# Side-chain recognition between a minibinder and a bacterial cytoskeletal protein

The target was a bacterial polymer-forming cytoskeletal protein, or possibly one domain of it: MAIFNNSDRSNQDTKTDSNTTIITAGSKIKGEMNLACNLYVDGDFEGSIHSDKEINIGKHGNIKGDVHTKRLVVQGYIEGSVNASKVEIKSMGRVNGSIESSELIIEAKGIFEGNSIVKGVSPAPTASSKNIENKSKVDQIKK

The starting design was a 93-residue minibinder: SEEEYVLVAPHYFPMEEGMRPEVEAERDGNDIILTHTIYYKENGEEVVQKNIIRQPNVPKGYSPEELLSRREYYRTPDGKLVLRIPRFQRKSN

The site centered on two target strands, Glu103 to Ile106 and Ile111 to Val118, and the loop between them. The binder paired its second strand with the former and its fifth with the latter through backbone hydrogen bonds. All structures and changes in binding were computed, and none was measured.

Every substitution was made in the binder, and residues numbered above 100 belong to the target. Each design was compared with its parent, the best design up to that point, and only improvements were carried forward.

## Design 1

Lysine 50 was changed to leucine and arginine 54 to serine, both in the fifth strand. Lys50 had grazed Ile111, while Arg54 had paired with Gly114 and Ser116 and rested against Asn115. This form was predicted to perform worse than the parent. The pose shifted, although Ser54 kept the pairing and hydrogen-bonded to Asn115. Leu50 made only glancing contacts, and neither change clearly explained the loss.

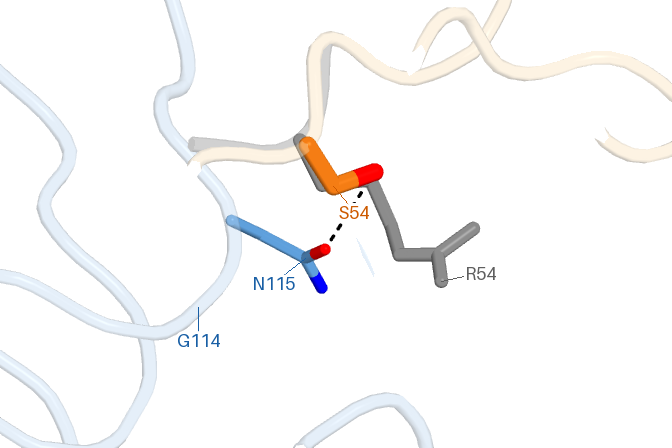
Arginine 54 to serine beside target Gly114 and Asn115, with the old side chain gray, the new one orange and the target blue. Throughout, dashed lines are the polar contacts of just the one model drawn; some don't hold up in repeat predictions, and the text doesn't count them.

## Design 2

Glutamate 4 was changed to asparagine and valine 8 to tryptophan. Of these loop residues, only Val8 had held a steady contact, with Val118. With both introduced, binding was expected to weaken. Trp8 scarcely reached Val118, and binder Arg87 lost contacts with Ser101, Ser116 and Val118, although Val6 met Val121. The bulky indole may have fitted poorly where two valines had met.

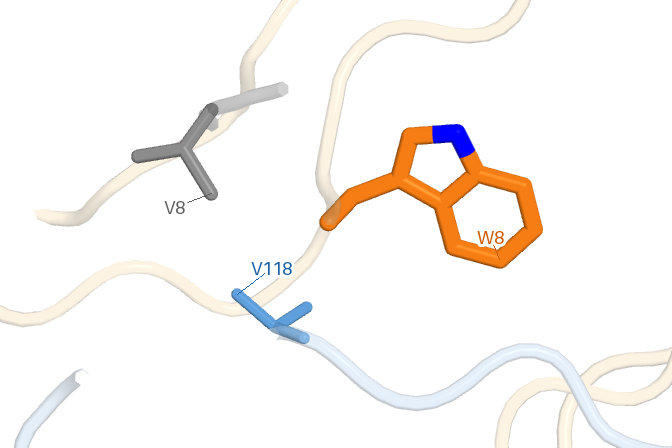
Valine 8 to tryptophan beside target Val118.

## Design 3

Proline 56 was changed to serine and arginine 70 to glutamine. Pro56, in the fifth strand, had brushed Ser116, while helical Arg70 had no lasting contact. The variant's modelled binding was judged worse. Ser56 only skimmed Asn115 and Ser116, and binder Gln49 left Ile111. Losing proline's rigidity may have loosened the strand.

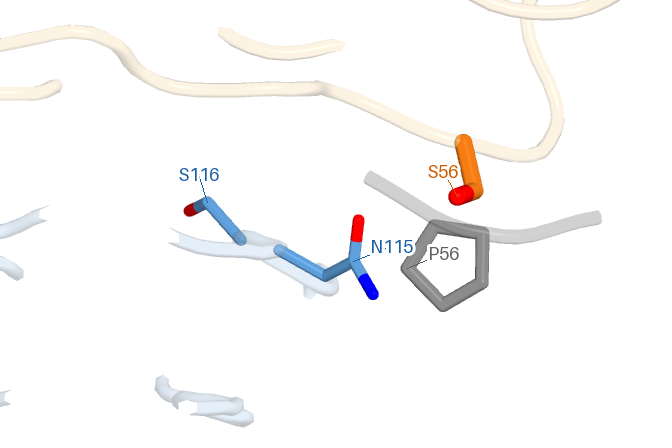
Proline 56 to serine beside target Asn115 and Ser116.

## Design 4

Glutamate 4, outside the interface, was changed to methionine and histidine 11 to glutamine. His11, in the second strand, had lain against Leu104 and hydrogen-bonded to Ser116. Against the target, the variant was predicted to perform far worse. No reliable pose emerged, so position 11 was the likelier cause on location alone.

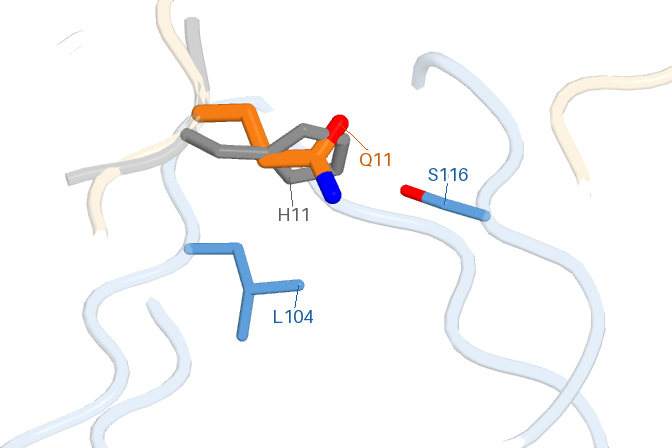
Histidine 11 to glutamine, overlaid on the parent's pose near target Leu104 and Ser116.

## Design 5

Tyrosine 12 was changed to phenylalanine and isoleucine 38 to valine. Tyr12 had paired with Leu104 and Ile106 and touched Glu103 and Ile105, while Ile38 had reached Ala108 from the fourth strand. This binder was predicted to grip less well. Phe12 kept tyrosine's contacts, but the shorter Val38 lost Ala108, a possible reason for the decline.

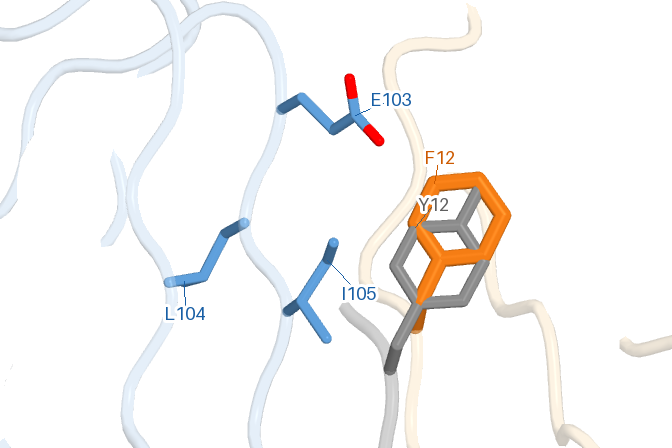
Tyrosine 12 to phenylalanine beside target Glu103, Leu104 and Ile105.

## Design 6

Arginine 54 was changed to leucine and arginine 87 to tyrosine. Arg54 had paired with Gly114 and Ser116. From a loop, Arg87 had touched Val118 and hydrogen-bonded to Ser116 and the backbones of Ser101 and Ile117. Computed affinity fell sharply, leaving no dependable pose. Tyrosine probably could not replace arginine's spread of hydrogen-bond donors, though Leu54 may also have contributed.

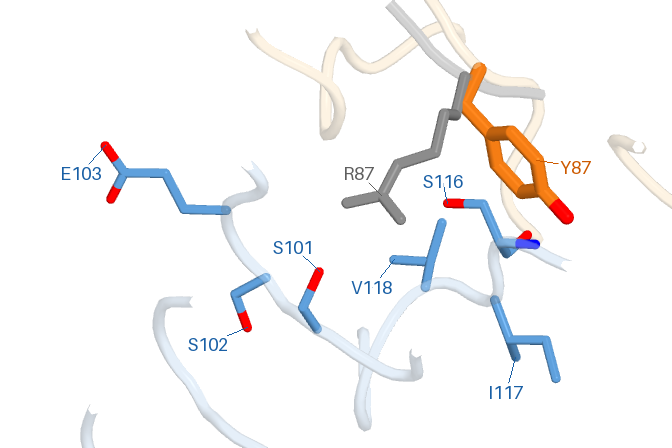
Arginine 87 to tyrosine, overlaid on the parent's pose near target Ser101, Ser116, Ile117 and Val118.

## Design 7

Isoleucine 38 was changed to tyrosine and asparagine 51 to aspartate. Ile38 had touched Ala108, and Asn51, in the fifth strand, had hydrogen-bonded to the Phe112 backbone. This form was predicted to perform far worse and could not be placed with confidence. Tyrosine may have crowded the target's loop, or aspartate may have put a charge beside backbone carbonyls.

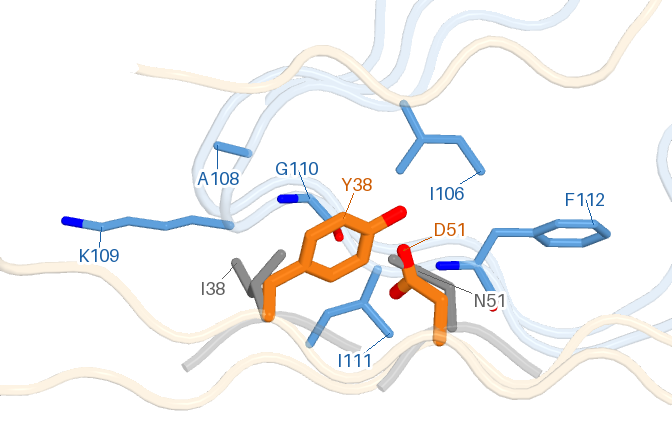
Asparagine 51 to aspartate and isoleucine 38 to tyrosine, overlaid on the parent's pose near target Ala108 and Phe112.

## Design 8

Phenylalanine 13 was changed to isoleucine and arginine 70 to glutamine. Only Phe13, in the second strand, had engaged the target, at Ile106. With this pair introduced, binding was expected to weaken greatly. The pose was uncertain, but losing the aromatic ring plausibly left a gap in the hydrophobic packing.

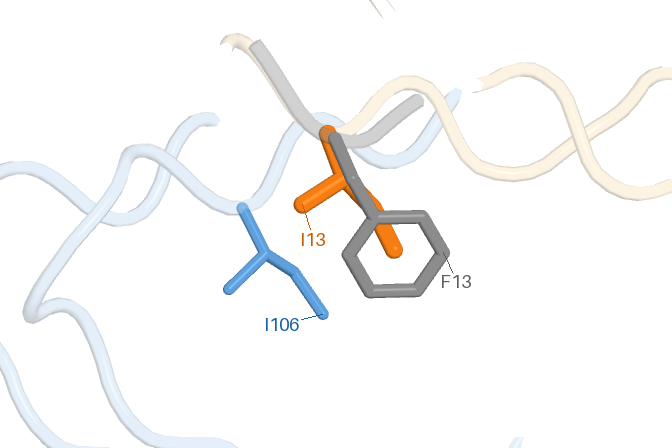
Phenylalanine 13 to isoleucine, overlaid on the parent's pose near target Ile106.

## Design 9

Proline 56 was changed to phenylalanine and serine 92 to alanine. Pro56 had lightly touched Ser116, while loop residue Ser92 had no regular target partner. Modelled binding was judged far worse, and no trustworthy pose resulted. A large ring at position 56 may have disturbed the nearby strand pairing.

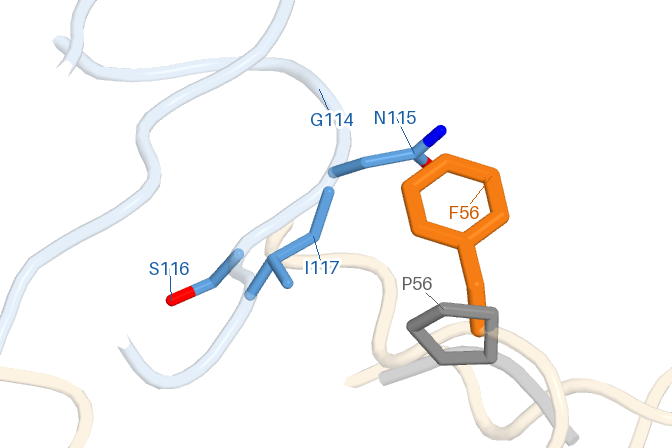
Proline 56 to phenylalanine, overlaid on the parent's pose near target Gly114 through Ile117.

## Design 10

Phenylalanine 13 was changed to threonine and asparagine 51 to arginine, replacing partners of Ile106 and the Phe112 backbone, respectively. The variant was predicted to perform far worse, with no settled pose. Reduced hydrophobic surface at 13 or added bulk and charge at 51 could have been responsible.

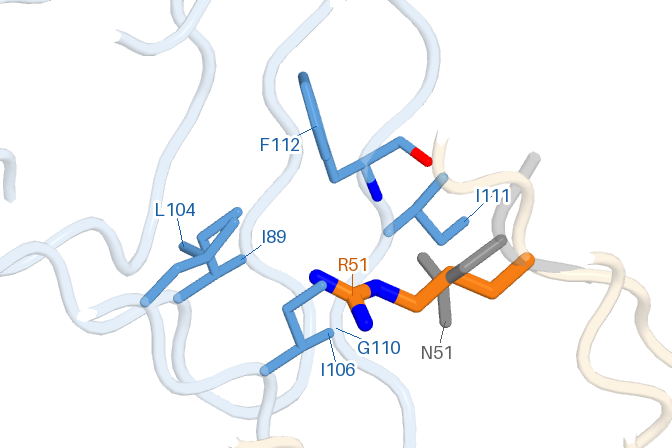
Asparagine 51 to arginine, overlaid on the parent's pose near target Ile106, Gly110 and Phe112.

## Design 11

Asparagine 51 was changed to arginine and isoleucine 53 to leucine. Both had contacted Phe112 from the fifth strand. This binder was predicted to grip far less well. Leu53 stayed against Phe112, but Arg51 instead met Ile106 and bonded to the Glu107 and Gly110 backbones. Binder Gln49 lost Gly110 and Ile111, suggesting that the long arginine gained contacts at its neighbor's expense.

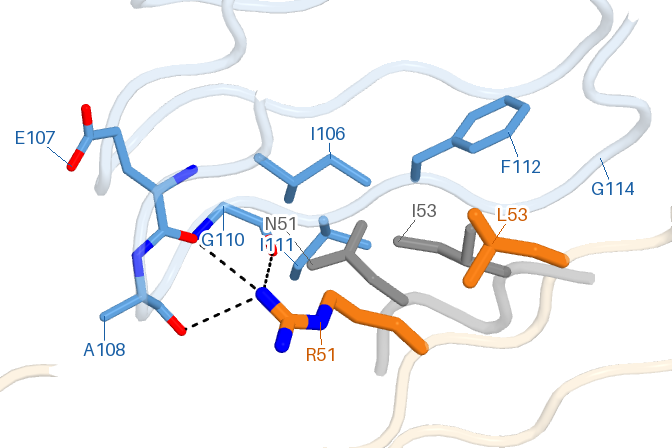
Asparagine 51 to arginine and isoleucine 53 to leucine beside target Ile106, Glu107, Gly110 and Phe112.

## Design 12

Proline 10 was changed to leucine and glycine 61 to asparagine, both in loops. Pro10 had grazed Glu103 and Leu104, while Gly61 had no persistent contact. Computed affinity dropped steeply, and no credible pose was available to explain why. Either substitution might have altered a loop, since proline and glycine have unusual backbone preferences.

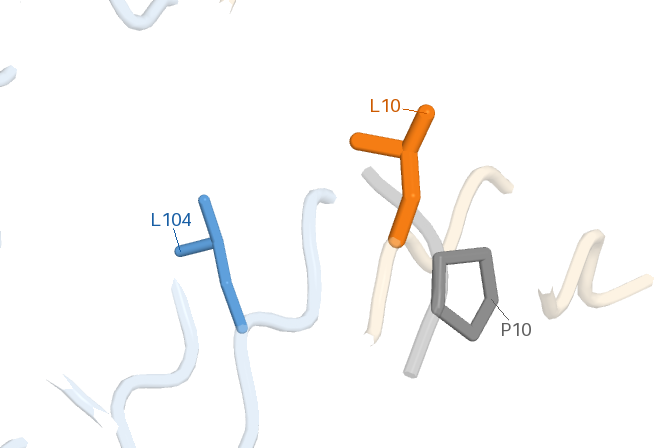
Proline 10 to leucine beside target Leu104.

## Design 13

Tyrosine 12 was changed to isoleucine and proline 14 to isoleucine, both in the second strand. Their side chains had shared Ile105, with Tyr12 also touching Glu103 and Pro14 touching Glu107. This form was predicted to perform better and became the parent.

Ile12 kept the backbone pairing and Ile105 but lost Glu103. Ile14 kept proline's contacts and added backbone hydrogen bonds with Ile106 and Ala108. Isoleucine favors strands and has the amide hydrogen that proline lacks, so extended pairing probably helped, although neither substitution was tested alone. Elsewhere, binder Glu16 left Ala108 and Arg87 lost its bond to Ser116.

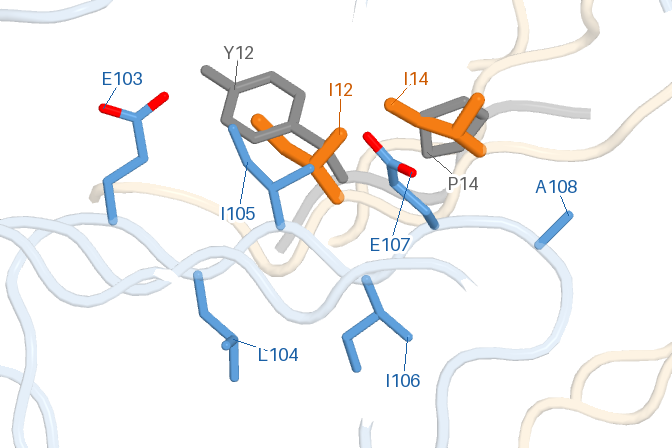
Tyrosine 12 to isoleucine and proline 14 to isoleucine along target Glu103 through Ala108.

## Design 14

Asparagine 51 was changed to tyrosine and arginine 87 to methionine. In the new parent, Asn51 had touched Ile106 and bonded to the Phe112 backbone, while Arg87 had touched Val118 and bonded to Ser101 and Ser102. With both introduced, binding was expected to weaken severely, and the pose was unresolved. Tyrosine may have been too large, and methionine's side chain offered no hydrogen-bond donor.

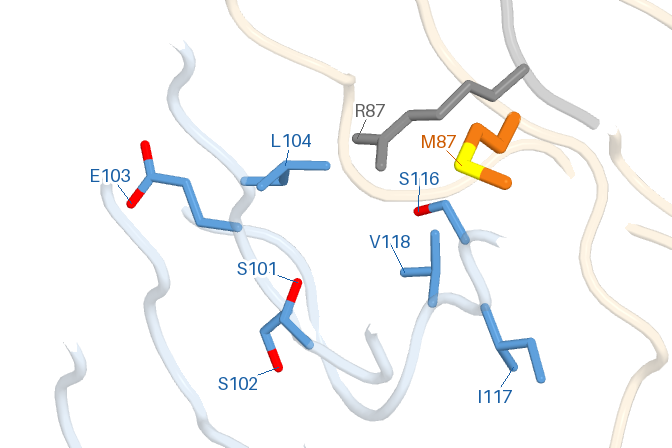
Arginine 87 to methionine near target Ser101, Ser102 and Val118.

## Design 15

Tyrosine 74 was changed to proline and arginine 87 to lysine. Tyr74, in the sixth strand, had no stable target contact, whereas Arg87 had engaged Ser101, Ser102 and Val118. Modelled binding was judged worse, despite added packing elsewhere. Lys87 retained Val118 and the Ser101 backbone but lost the other hydrogen bonds. Either that loss or proline's disruption of a strand could explain the result.

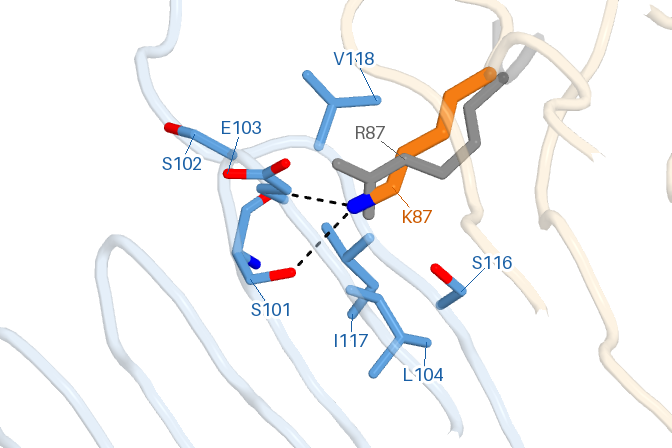
Arginine 87 to lysine near target Ser101, Ser102 and Val118.

## Design 16

Phenylalanine 13, the partner of Ile106, was changed to valine and glutamine 49 to leucine. Gln49, in the fifth strand, had lain against Lys109 and Ile111 and bonded to the Gly110 backbone. The variant was predicted to perform worse. Both positions kept their packing partners, but Leu49 lost the hydrogen bond, and Arg87 replaced His11 in bonding to Ser116. The missing amide or the smaller side chain at 13 may have been costly.

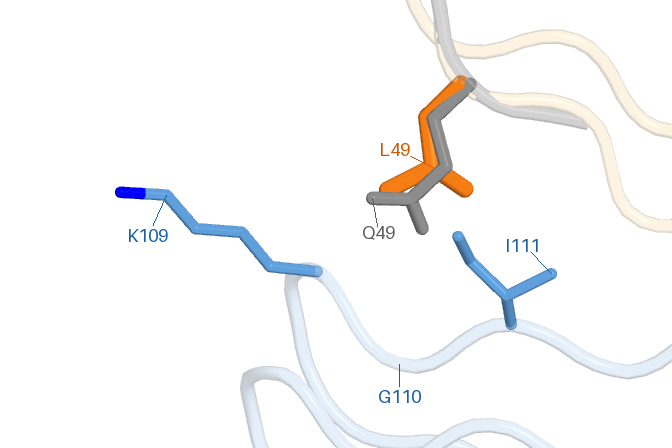
Glutamine 49 to leucine beside target Lys109, Gly110 and Ile111.

## Design 17

Histidine 11 was changed to aspartate and leucine 34 to proline. His11 had touched Leu104 and hydrogen-bonded to Ser116, while Leu34, in the fourth strand, lay outside the interface. This binder was predicted to grip better and became the parent.

Asp11 kept the hydrogen bond without histidine's packing, and binder Arg87 regained Ser116, while Asn51 left Ile106 and Gln89 left Val118. A compact acceptor may have suited the serine hydroxyl, but the contacts did not fully explain the gain, and Pro34 may have contributed.

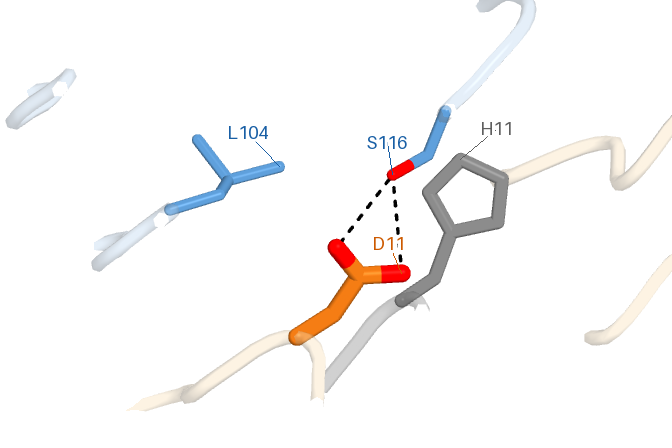
Histidine 11 to aspartate beside target Leu104 and Ser116.

## Design 18

Alanine 9 was changed to isoleucine and tyrosine 74 to phenylalanine. Loop residue Ala9 had just reached Ser102, and Tyr74 had no steady target partner. Computed affinity moved downward. Ile9 met Glu103 and Asp11 met Leu104 in a shifted pose. Each new contact set a nonpolar residue against a charged one, perhaps unfavorably.

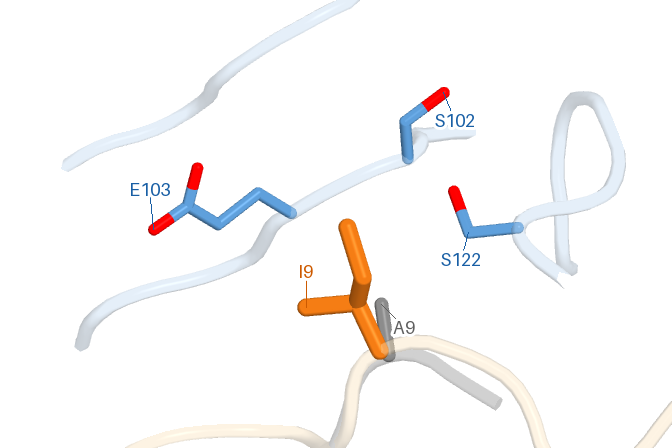
Alanine 9 to isoleucine near target Ser102, Glu103 and Ser122.

## What the predictions favored

Design 17 was the best overall, with predicted binding far better than at the start. It carried Asp11, Ile12, Ile14 and Pro34: SEEEYVLVAPDIFIMEEGMRPEVEAERDGNDIIPTHTIYYKENGEEVVQKNIIRQPNVPKGYSPEELLSRREYYRTPDGKLVLRIPRFQRKSN

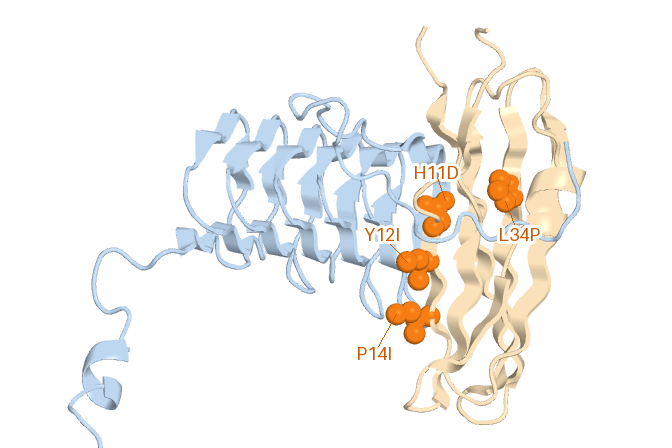
The final complex, with the target pale blue, the binder pale orange and the substituted side chains as orange spheres.

The predictions favored a binder that paired with both target strands, using positions 12 and 14 along Leu104 to Ala108 and positions 52 and 54 along Phe112 to Ser116. Hydrophobic side chains accompanied this pairing: strand-forming isoleucines at 12 and 14 against Ile105, aromatic Phe13 against Ile106, Ile53 against Phe112 and compact Val8 against Val118.

The favored polar groups were amides at 49 and 51 for the Gly110 and Phe112 backbones, aspartate at 11 for Ser116 (tested only alongside Pro34), and arginine at 87 to span Ser101, Ser102 and Ser116.

Because substitutions came in pairs, individual liabilities remained inferences. The predictions disfavored designs that shrank Phe13, replaced Asn51, Arg54 or Arg87, removed proline at 10 or 56, or added bulk at 8 or 9.